The target was a ThiS family protein from Planctomycetia.

Target sequence: MPTVFIPAQLRGLTSGQAQVEVAATTVAEAIAQLDEQFPGIRARLCQGENLIPGLQVSVDDRFTRQGLSARLQAASEVHFLPVIGGG

Starting nanobody, numbered sequentially along the chain: QVQLQESGGGLVQAGGSLRLSCTASGRTFSIINGGWFRQAPGKDREFVAAIGIRSGITDNAGSVKGRFTISRDNAKNTVYLQMNSLKPEDTAVYYCAAHVRLRGPTPEFLLYWGQGTQVTVSS

Backbone model:
């Protein structure tokens, strides 16, 4: 099952869990599975049918801009990376 | 905490080459992956290339496939973008991005951006 790494800002919604396994084959499905388990988390990751602007997703140690359509394999690792800072 | 320093941008004629560098510095971190994004005037920021730092596995946007090569030097905490066969439509501000793990009792995974470097390709 893919593993979703929960950013610190959202761990209040996952009872402090930093990692959650989900039965999903896309990022969109992973978010749906997360929201079923932790109601309200989708609203923090998505705006409508898109990811929140500025949110980056890393799948299997690589950035992807496929967003919600990014495909996952059984051993995939998904990171949601909100903007923190930069130049 | 972590700073990304970009270099290598500039003005080049169509068909030319540039090499961008992005070096990470700061306290107690490890880089999980690096990438390059770009933003042309009036357009959204778009993905260009990404590399997994440990694996070395790369991914490129279709528009730059075969022309741009992302690479890394882990000893220098540096990611490179070799840009060949440049076209005027490659003109943009290029940003490096890093997916970083901060050391601590609970690992924190963060996204850092560089300040951007201008690449201008004249016809």
């Amino acid at each position: 099952m893919p593993t979703v790494f929960i950013p610190a800002q959202l761990r209040g919604l996952t009872s402090g869990q930093a990692q959650v396994e989900v039965a999903a084959t896309t990022v969109a499905e992973a978010i749906a599975q997360l929201d079923e388990q932790f109601p309200g988390i989708r609203a923090r990751l998505c705006q409508g049918e898109n990811l929140i602007p500025g949110l980056q997703v890393s799948v299997d140690d690589r950035f992807t801009r496929q967003g919600l359509s990014a495909r996952l394999q059984a051993a995939s690792e998904v990171h949601f990376l909100p903007v923190i800072g930069g130049g | 905490q972590v700073q990304l320093q970009e270099s290598g941008g500039g003005l080049v004629q169509a068909g030319g080459s540039l090499r961008l560098s992005c070096t990470a510095s700061g306290r107690t971190f490890s880089i999980i992956n690096g990438g390059w994004f770009r933003q042309a005037p009036g357009k959204d920021r778009e993905f260009v290339a990404a590399i997994g730092i440990r694996s070395g596995i790369t991914d490129n946007a279709g528009s730059v496939k075969g022309r741009f090569t992302i690479s890394r030097d882990n000893a220098k905490n540096t990611v490179y973008l070799q840009m060949n066969s440049l076209k005027p439509e490659d003109t943009a501000v290029y940003y490096c991005a890093a997916h970083v793990r901060l050391r601590g009792p609970t690992p924190e995974f963060l996204l850092y951006w560089g300040q951007g470097t201008q690449v201008t390709v004249s016809s």

All structures here were predicted, and every verdict on binding was computed from them rather than measured.

## Mutant 1: L110A

L110, in the binder's CDR3, only grazed target L81. Predicted binding after L110A remained comparable, so the starting design stayed the incumbent, the best design so far. Alanine brushed L81 just as lightly, suggesting that the leucine side chain contributed little in this pose.

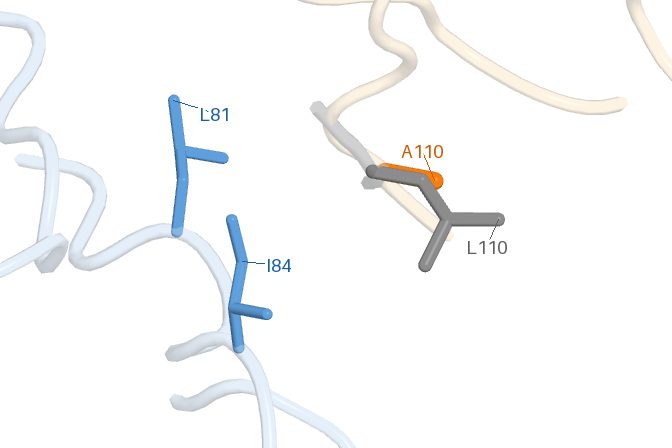
L110A near target L81 and I84, with the old side chain gray, the new one orange and target residues blue. Each close-up shows one of several predicted models, with close polar atoms joined by dashes; the description keeps to bonds found in a majority of the models.

## Mutant 2: L111Y

Next door, binder L111 nestled against target Q56, F63 and L81. The predicted call on L111Y was a sharp reduction in binding. No reliable pose emerged. Leucine is compact and branched, and a rigid ring with a hydroxyl may not have fitted the same largely hydrophobic space.

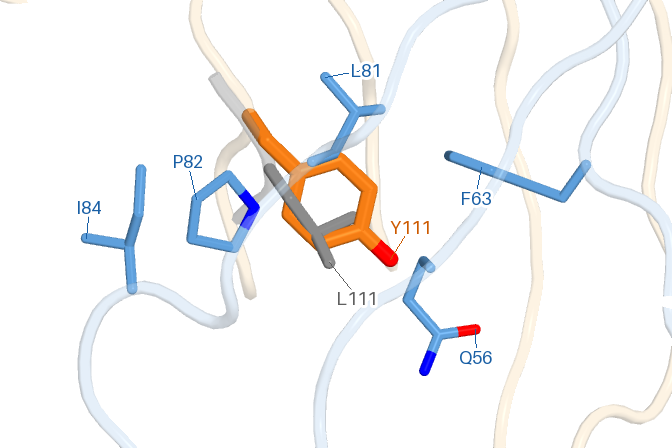
L111Y with target Q56, F63, L81, P82 and I84.

## Mutant 3: L111W

L111W put tryptophan in place of that same leucine, against target Q56, F63 and L81. Modelled binding strength seemed far lower than the incumbent's. The binder again could not be placed with confidence. Tryptophan is very hydrophobic, so size and shape were the likelier problem.

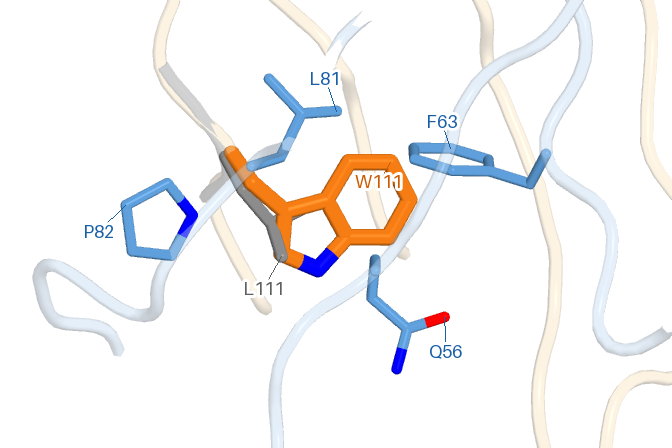
L111W laid onto the earlier design's pose, with target Q56, F63, L81 and P82.

## Mutant 4: L111R

L111R offered the target's Q56, F63 and L81 a flexible, charged side chain instead of leucine. Predicted binding deteriorated badly, with no dependable pose. Burying a charge beside nonpolar residues is costly, and all three replacements were larger than leucine, which pointed to a tight site. L111 stayed.

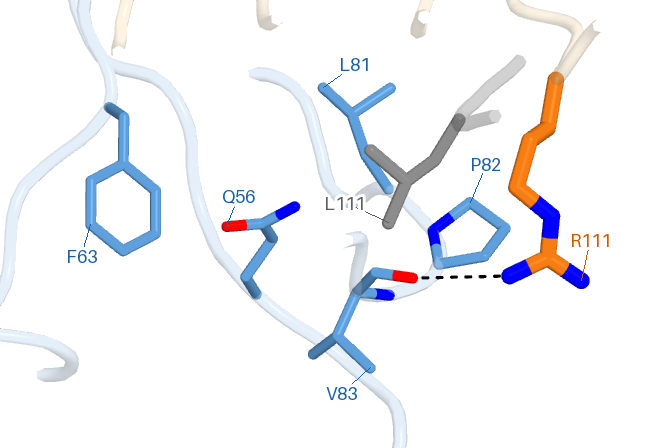
L111R with target Q56, F63, L81, P82 and V83.

## Mutant 5: N33E

In the binder's CDR1, N33 hydrogen-bonded to target S58 and the D61 backbone, and lay against D61, R62 and F63. The computed verdict on N33E was greatly enhanced binding, and this mutant became the incumbent.

E33 gave up those hydrogen bonds but formed a salt bridge with target R62 and a hydrogen bond to the F63 backbone, while still resting on both residues. Its extra reach and negative charge probably suited this arginine-bearing loop.

The rest of the interface shifted too. Binder L111 paired backbone to backbone with target P82, L110 settled on P82, and the P107 backbone bonded to target R11. Binder F37, I57 and A97 lost their packing on target Q56, R62 and F63, respectively. The gain may therefore have reflected a better overall seating as well as the salt bridge.

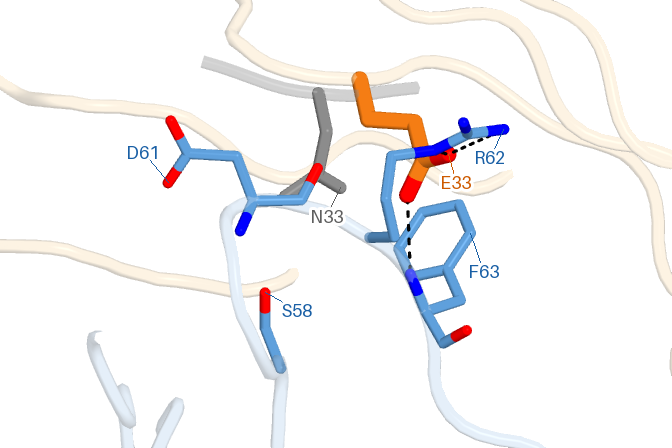
N33E with target S58, D61, R62 and F63.

## Mutant 6: D59G and L110N

Binder D59, in CDR2, formed a salt bridge with target R65, and L110 now leaned on target P82. With D59G and L110N together, expected binding was far weaker than the incumbent's. No trustworthy pose came out. Removing a charge pair or making a nonpolar contact polar could each have hurt, and their effects could not be separated.

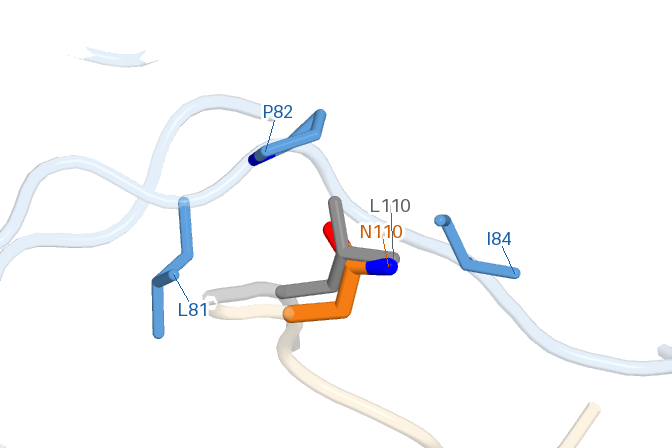
L110N with target L81, P82 and I84.

## Mutant 7: E33H and H99N

E33H changed the binder's partner for target R62 and F63, while H99N changed a CDR3 residue lying against target F63, H79 and L81. Predicted binding deteriorated severely, and the pose was uncertain. Histidine lacks glutamate's negative charge and asparagine offers less packing surface than a ring, so either substitution might have been responsible.

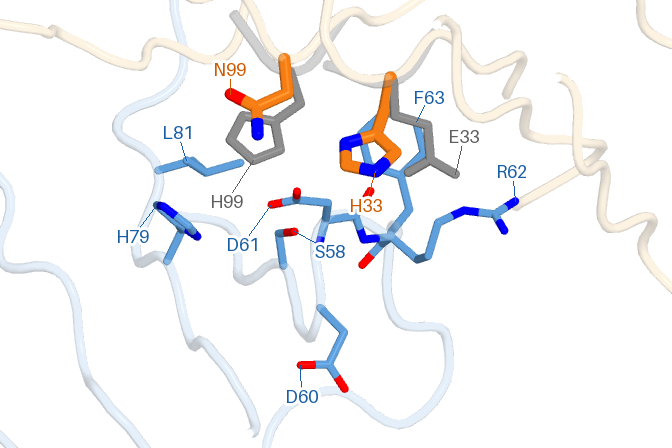
E33H and H99N laid onto the earlier design's pose, with target S58, D60, D61, R62, F63, H79 and L81.

## Mutant 8: I32N and T106W

Binder I32 rested on target D61, and T106 only skimmed target R11. The prediction for I32N with T106W was heavily reduced binding. There was no convincing pose to inspect. Lost packing at 32 and added bulk at 106 were both plausible causes.

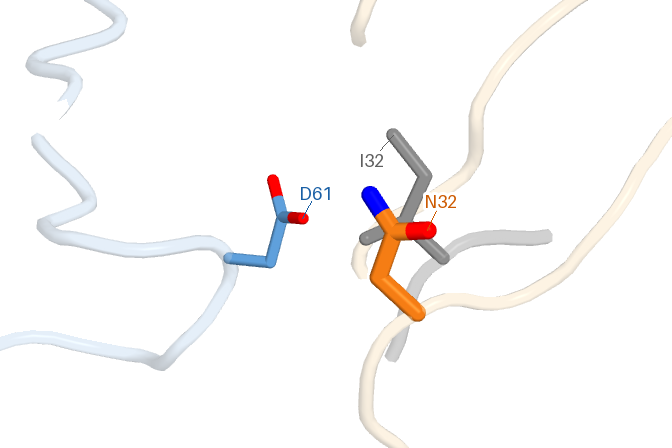
I32N beside target D61.

## Mutant 9: H99Y

H99Y enlarged the binder ring that sat against target F63, H79 and L81. Modelled binding strength came out lower than the incumbent's. Tyrosine hydrogen-bonded to target S58 and packed against S58, D61, F63 and L81, but left H79, and binder P107 lost its bond to target R11. The longer ring may have sat less comfortably despite its new contacts.

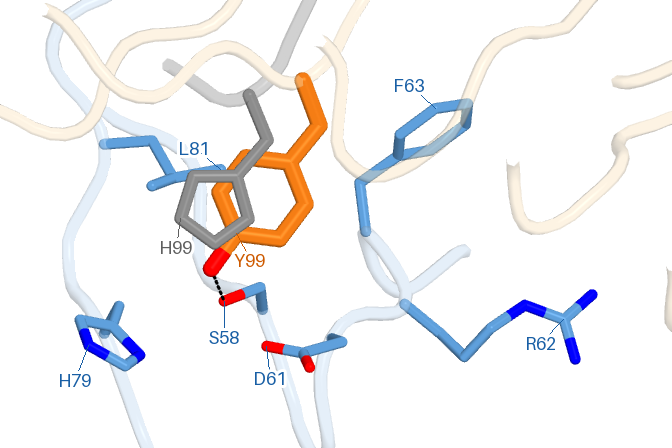
H99Y with target S58, D61, R62, F63, H79 and L81.

## Mutant 10: Y112H

Binder Y112, in CDR3, covered target I84. After Y112H, computed binding deteriorated sharply. Histidine held no consistent contact, and the E33 salt bridge to target R62 vanished, along with the L110 and L111 contacts to target P82. Binder E108 gained a salt bridge to target R11 and F109 reached target F5, without compensating. Tyrosine's broader ring probably helped hold the whole pose in place.

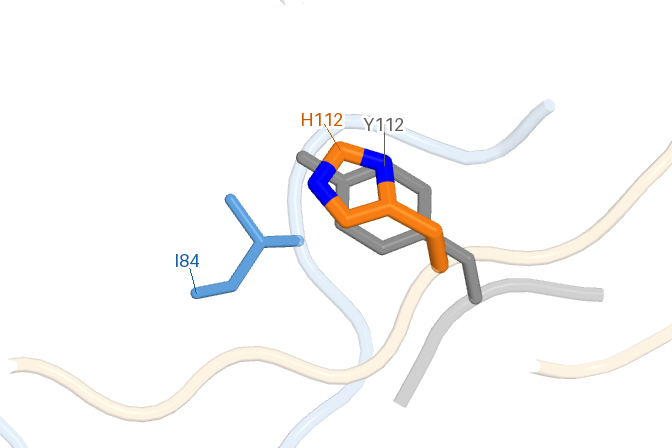
Y112H beside target I84.

## Mutant 11: G34L

G34, in the binder's CDR1, had only a glancing contact with target F63. The predicted call on G34L was reduced binding. Leucine came no closer to real packing, and binder H99 slipped off target H79. The contacts explained little, though a side chain here may have disturbed the nanobody's own structure.

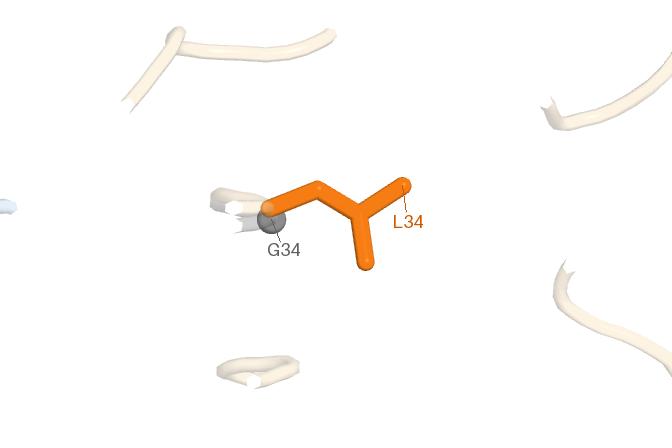
G34L, with no target residue close enough to draw.

## Mutant 12: G35R

Binder G35 likewise only brushed target F63. Predicted binding strength for G35R was far below the incumbent's. Arginine hydrogen-bonded to target Q56 and packed on F63, but the E33 salt bridge to target R62 broke, binder A50 left F63, and P107 released target R11. The long side chain probably crowded a space that glycine had left open.

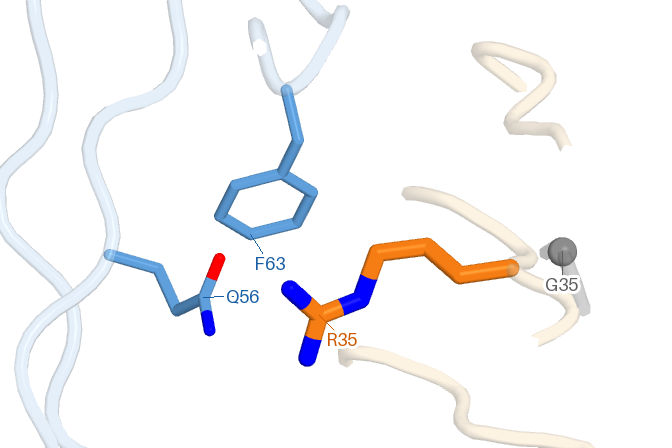
G35R with target Q56 and F63.

## Mutant 13: E108D

E108D shortened a binder CDR3 side chain that lay against target A8. Modelled binding deteriorated markedly. Aspartate only grazed target A8 and R11, and the neighboring P107 lost its bond to R11. The charge was unchanged, so reach or loop shape seemed to matter, though these modest losses hardly accounted for so large a drop.

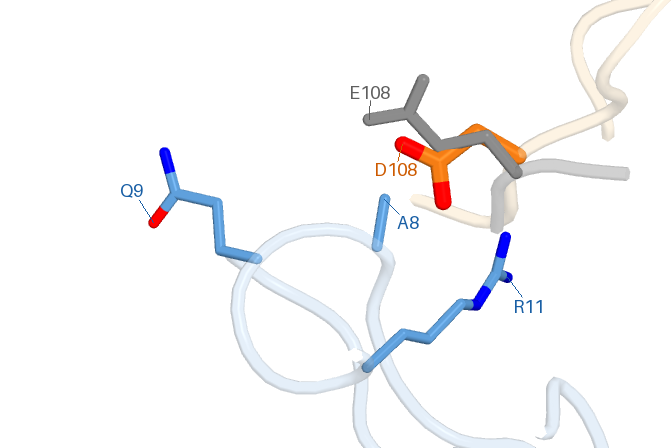
E108D with target A8, Q9 and R11.

## Mutant 14: P107F

Binder P107 engaged target R11 through a backbone hydrogen bond. P107F was predicted to reduce binding. Phenylalanine kept that bond and gained nothing, so the contacts gave no explanation. Proline's rigidity may have helped shape CDR3.

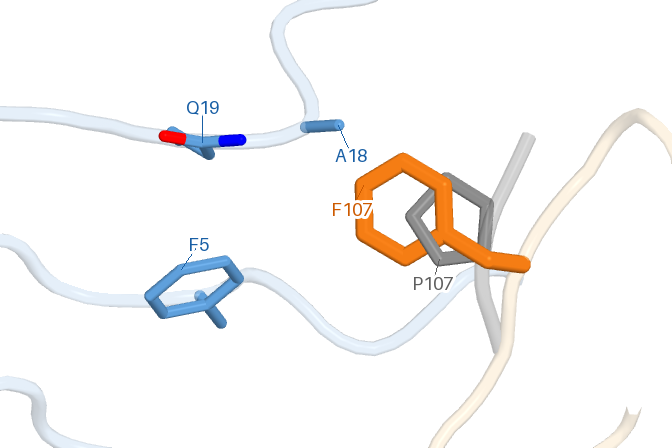
P107F with target F5, A18 and Q19.

## Mutant 15: L110M and Y112Q

Binder L110 and Y112 lay on target P82 and I84, respectively. With L110M and Y112Q, expected binding strength fell far below the incumbent's.

Methionine moved onto I84, while glutamine found no stable partner. Binder L111 lost its backbone bond to target P82 and its packing on V83, and E33 lost its salt bridge. Binder I57 and F109 picked up target R62 and F5. The resemblance to Y112H suggested that losing tyrosine was the trouble, although L110M was never tested alone.

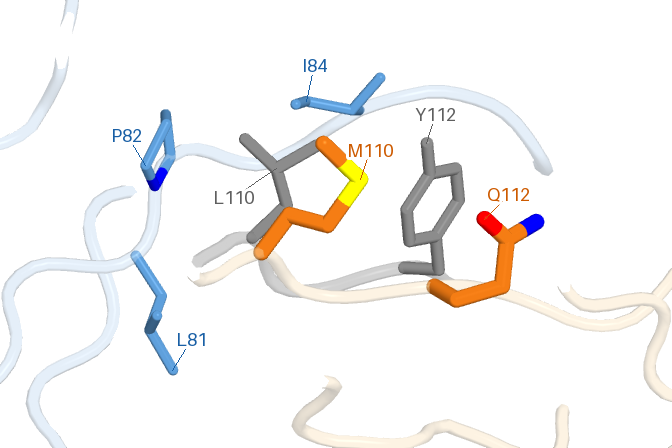
L110M and Y112Q with target L81, P82 and I84.

## Mutant 16: L110F

L110F placed an aromatic ring where the binder's leucine met target P82. Predicted binding remained comparable, and the incumbent was kept. Phenylalanine spanned target P82 and I84, while binder P107 lost its bond to target R11. As with alanine in the starting design, changing side-chain size here seemed to matter little.

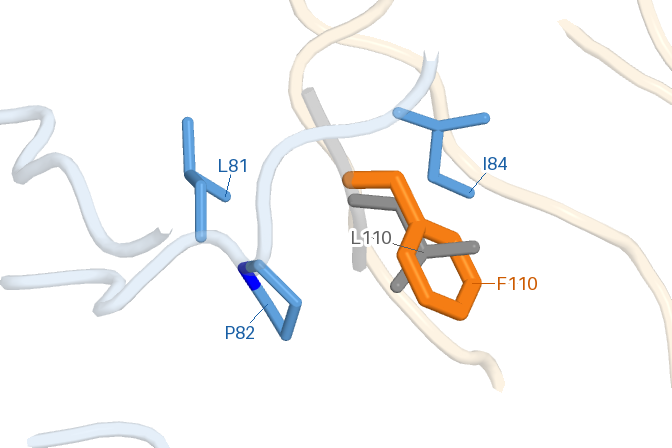
L110F with target L81, P82 and I84.

## Mutant 17: F109R

Binder F109, in CDR3, sat against target H79. The computed call on F109R was enhanced binding, making it the new incumbent, with N33E retained. Arginine kept the H79 packing and added a salt bridge to target D61. That charge pair apparently outweighed the loss of two other contacts, binder H99 with target H79 and binder P107 with target R11.

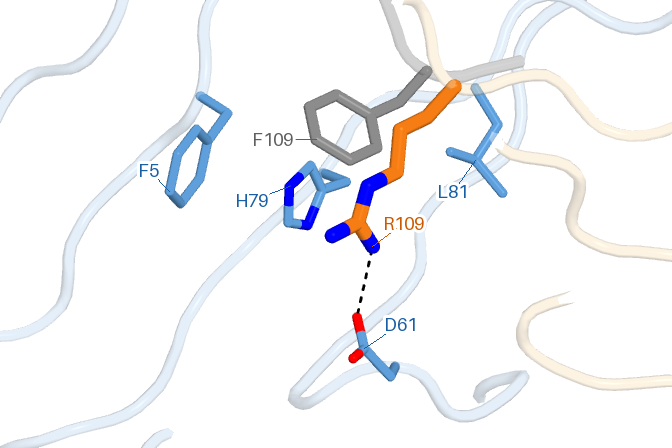
F109R with target F5, D61, H79 and L81.

## Mutant 18: R54A and V100I

Neither binder R54, in CDR2, nor V100, in CDR3, had a lasting contact with the target. With R54A and V100I, predicted binding strength was higher than the incumbent's, and both were carried forward.

The new residues made no steady contact either. However, binder E33 gained hydrogen bonds to the side chain and backbone of target T64, and F37 packed on T64, while A50 left target F63. The effect was presumably indirect, perhaps through loop shape, and could not be credited to either substitution alone.

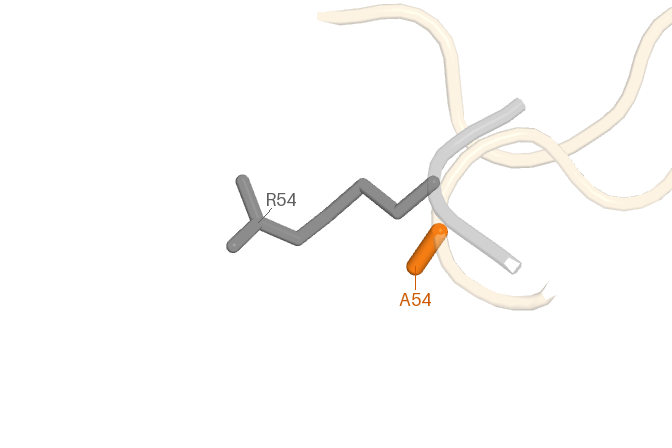
R54A, with no target residue close enough to draw.

## What this target wants

The best design carried N33E, R54A, V100I and F109R. Its modelled interface was confident, and its predicted binding was far better than the starting nanobody's.

Final sequence: QVQLQESGGGLVQAGGSLRLSCTASGRTFSIIEGGWFRQAPGKDREFVAAIGIASGITDNAGSVKGRFTISRDNAKNTVYLQMNSLKPEDTAVYYCAAHIRLRGPTPERLLYWGQGTQVTVSS

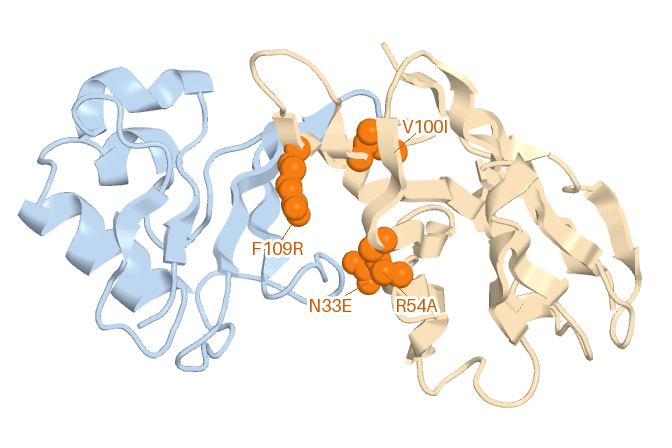
The final complex, with the target pale blue, the binder pale orange and side chains that differ from the start as orange spheres.

The predictions favored complementary charges along the target's D61 to R65 loop: binder E33 for R62, R109 for D61 and D59 for R65, though D59 was never varied alone. Target F63 was the hub of the packing, surrounded by binder E33, F37, A97, H99 and L111.

Along the target's last strand, they favored leucine at binder 111, against L81 and V83, and tyrosine at 112, over I84. Backbone hydrogen bonds from binder L111 and W113 to target P82 and I84 completed that edge. Position 110 was more forgiving, accepting alanine in the starting design and phenylalanine later.

The models argued against bulkier or charged residues at binder 111, smaller polar ones at 112, and large side chains at glycines 34 and 35. They also preferred histidine to tyrosine at 99, proline to phenylalanine at 107, and glutamate to aspartate at 108. New contacts did not pay off when they came at the expense of the E33 salt bridge or the backbone pairing with target P82.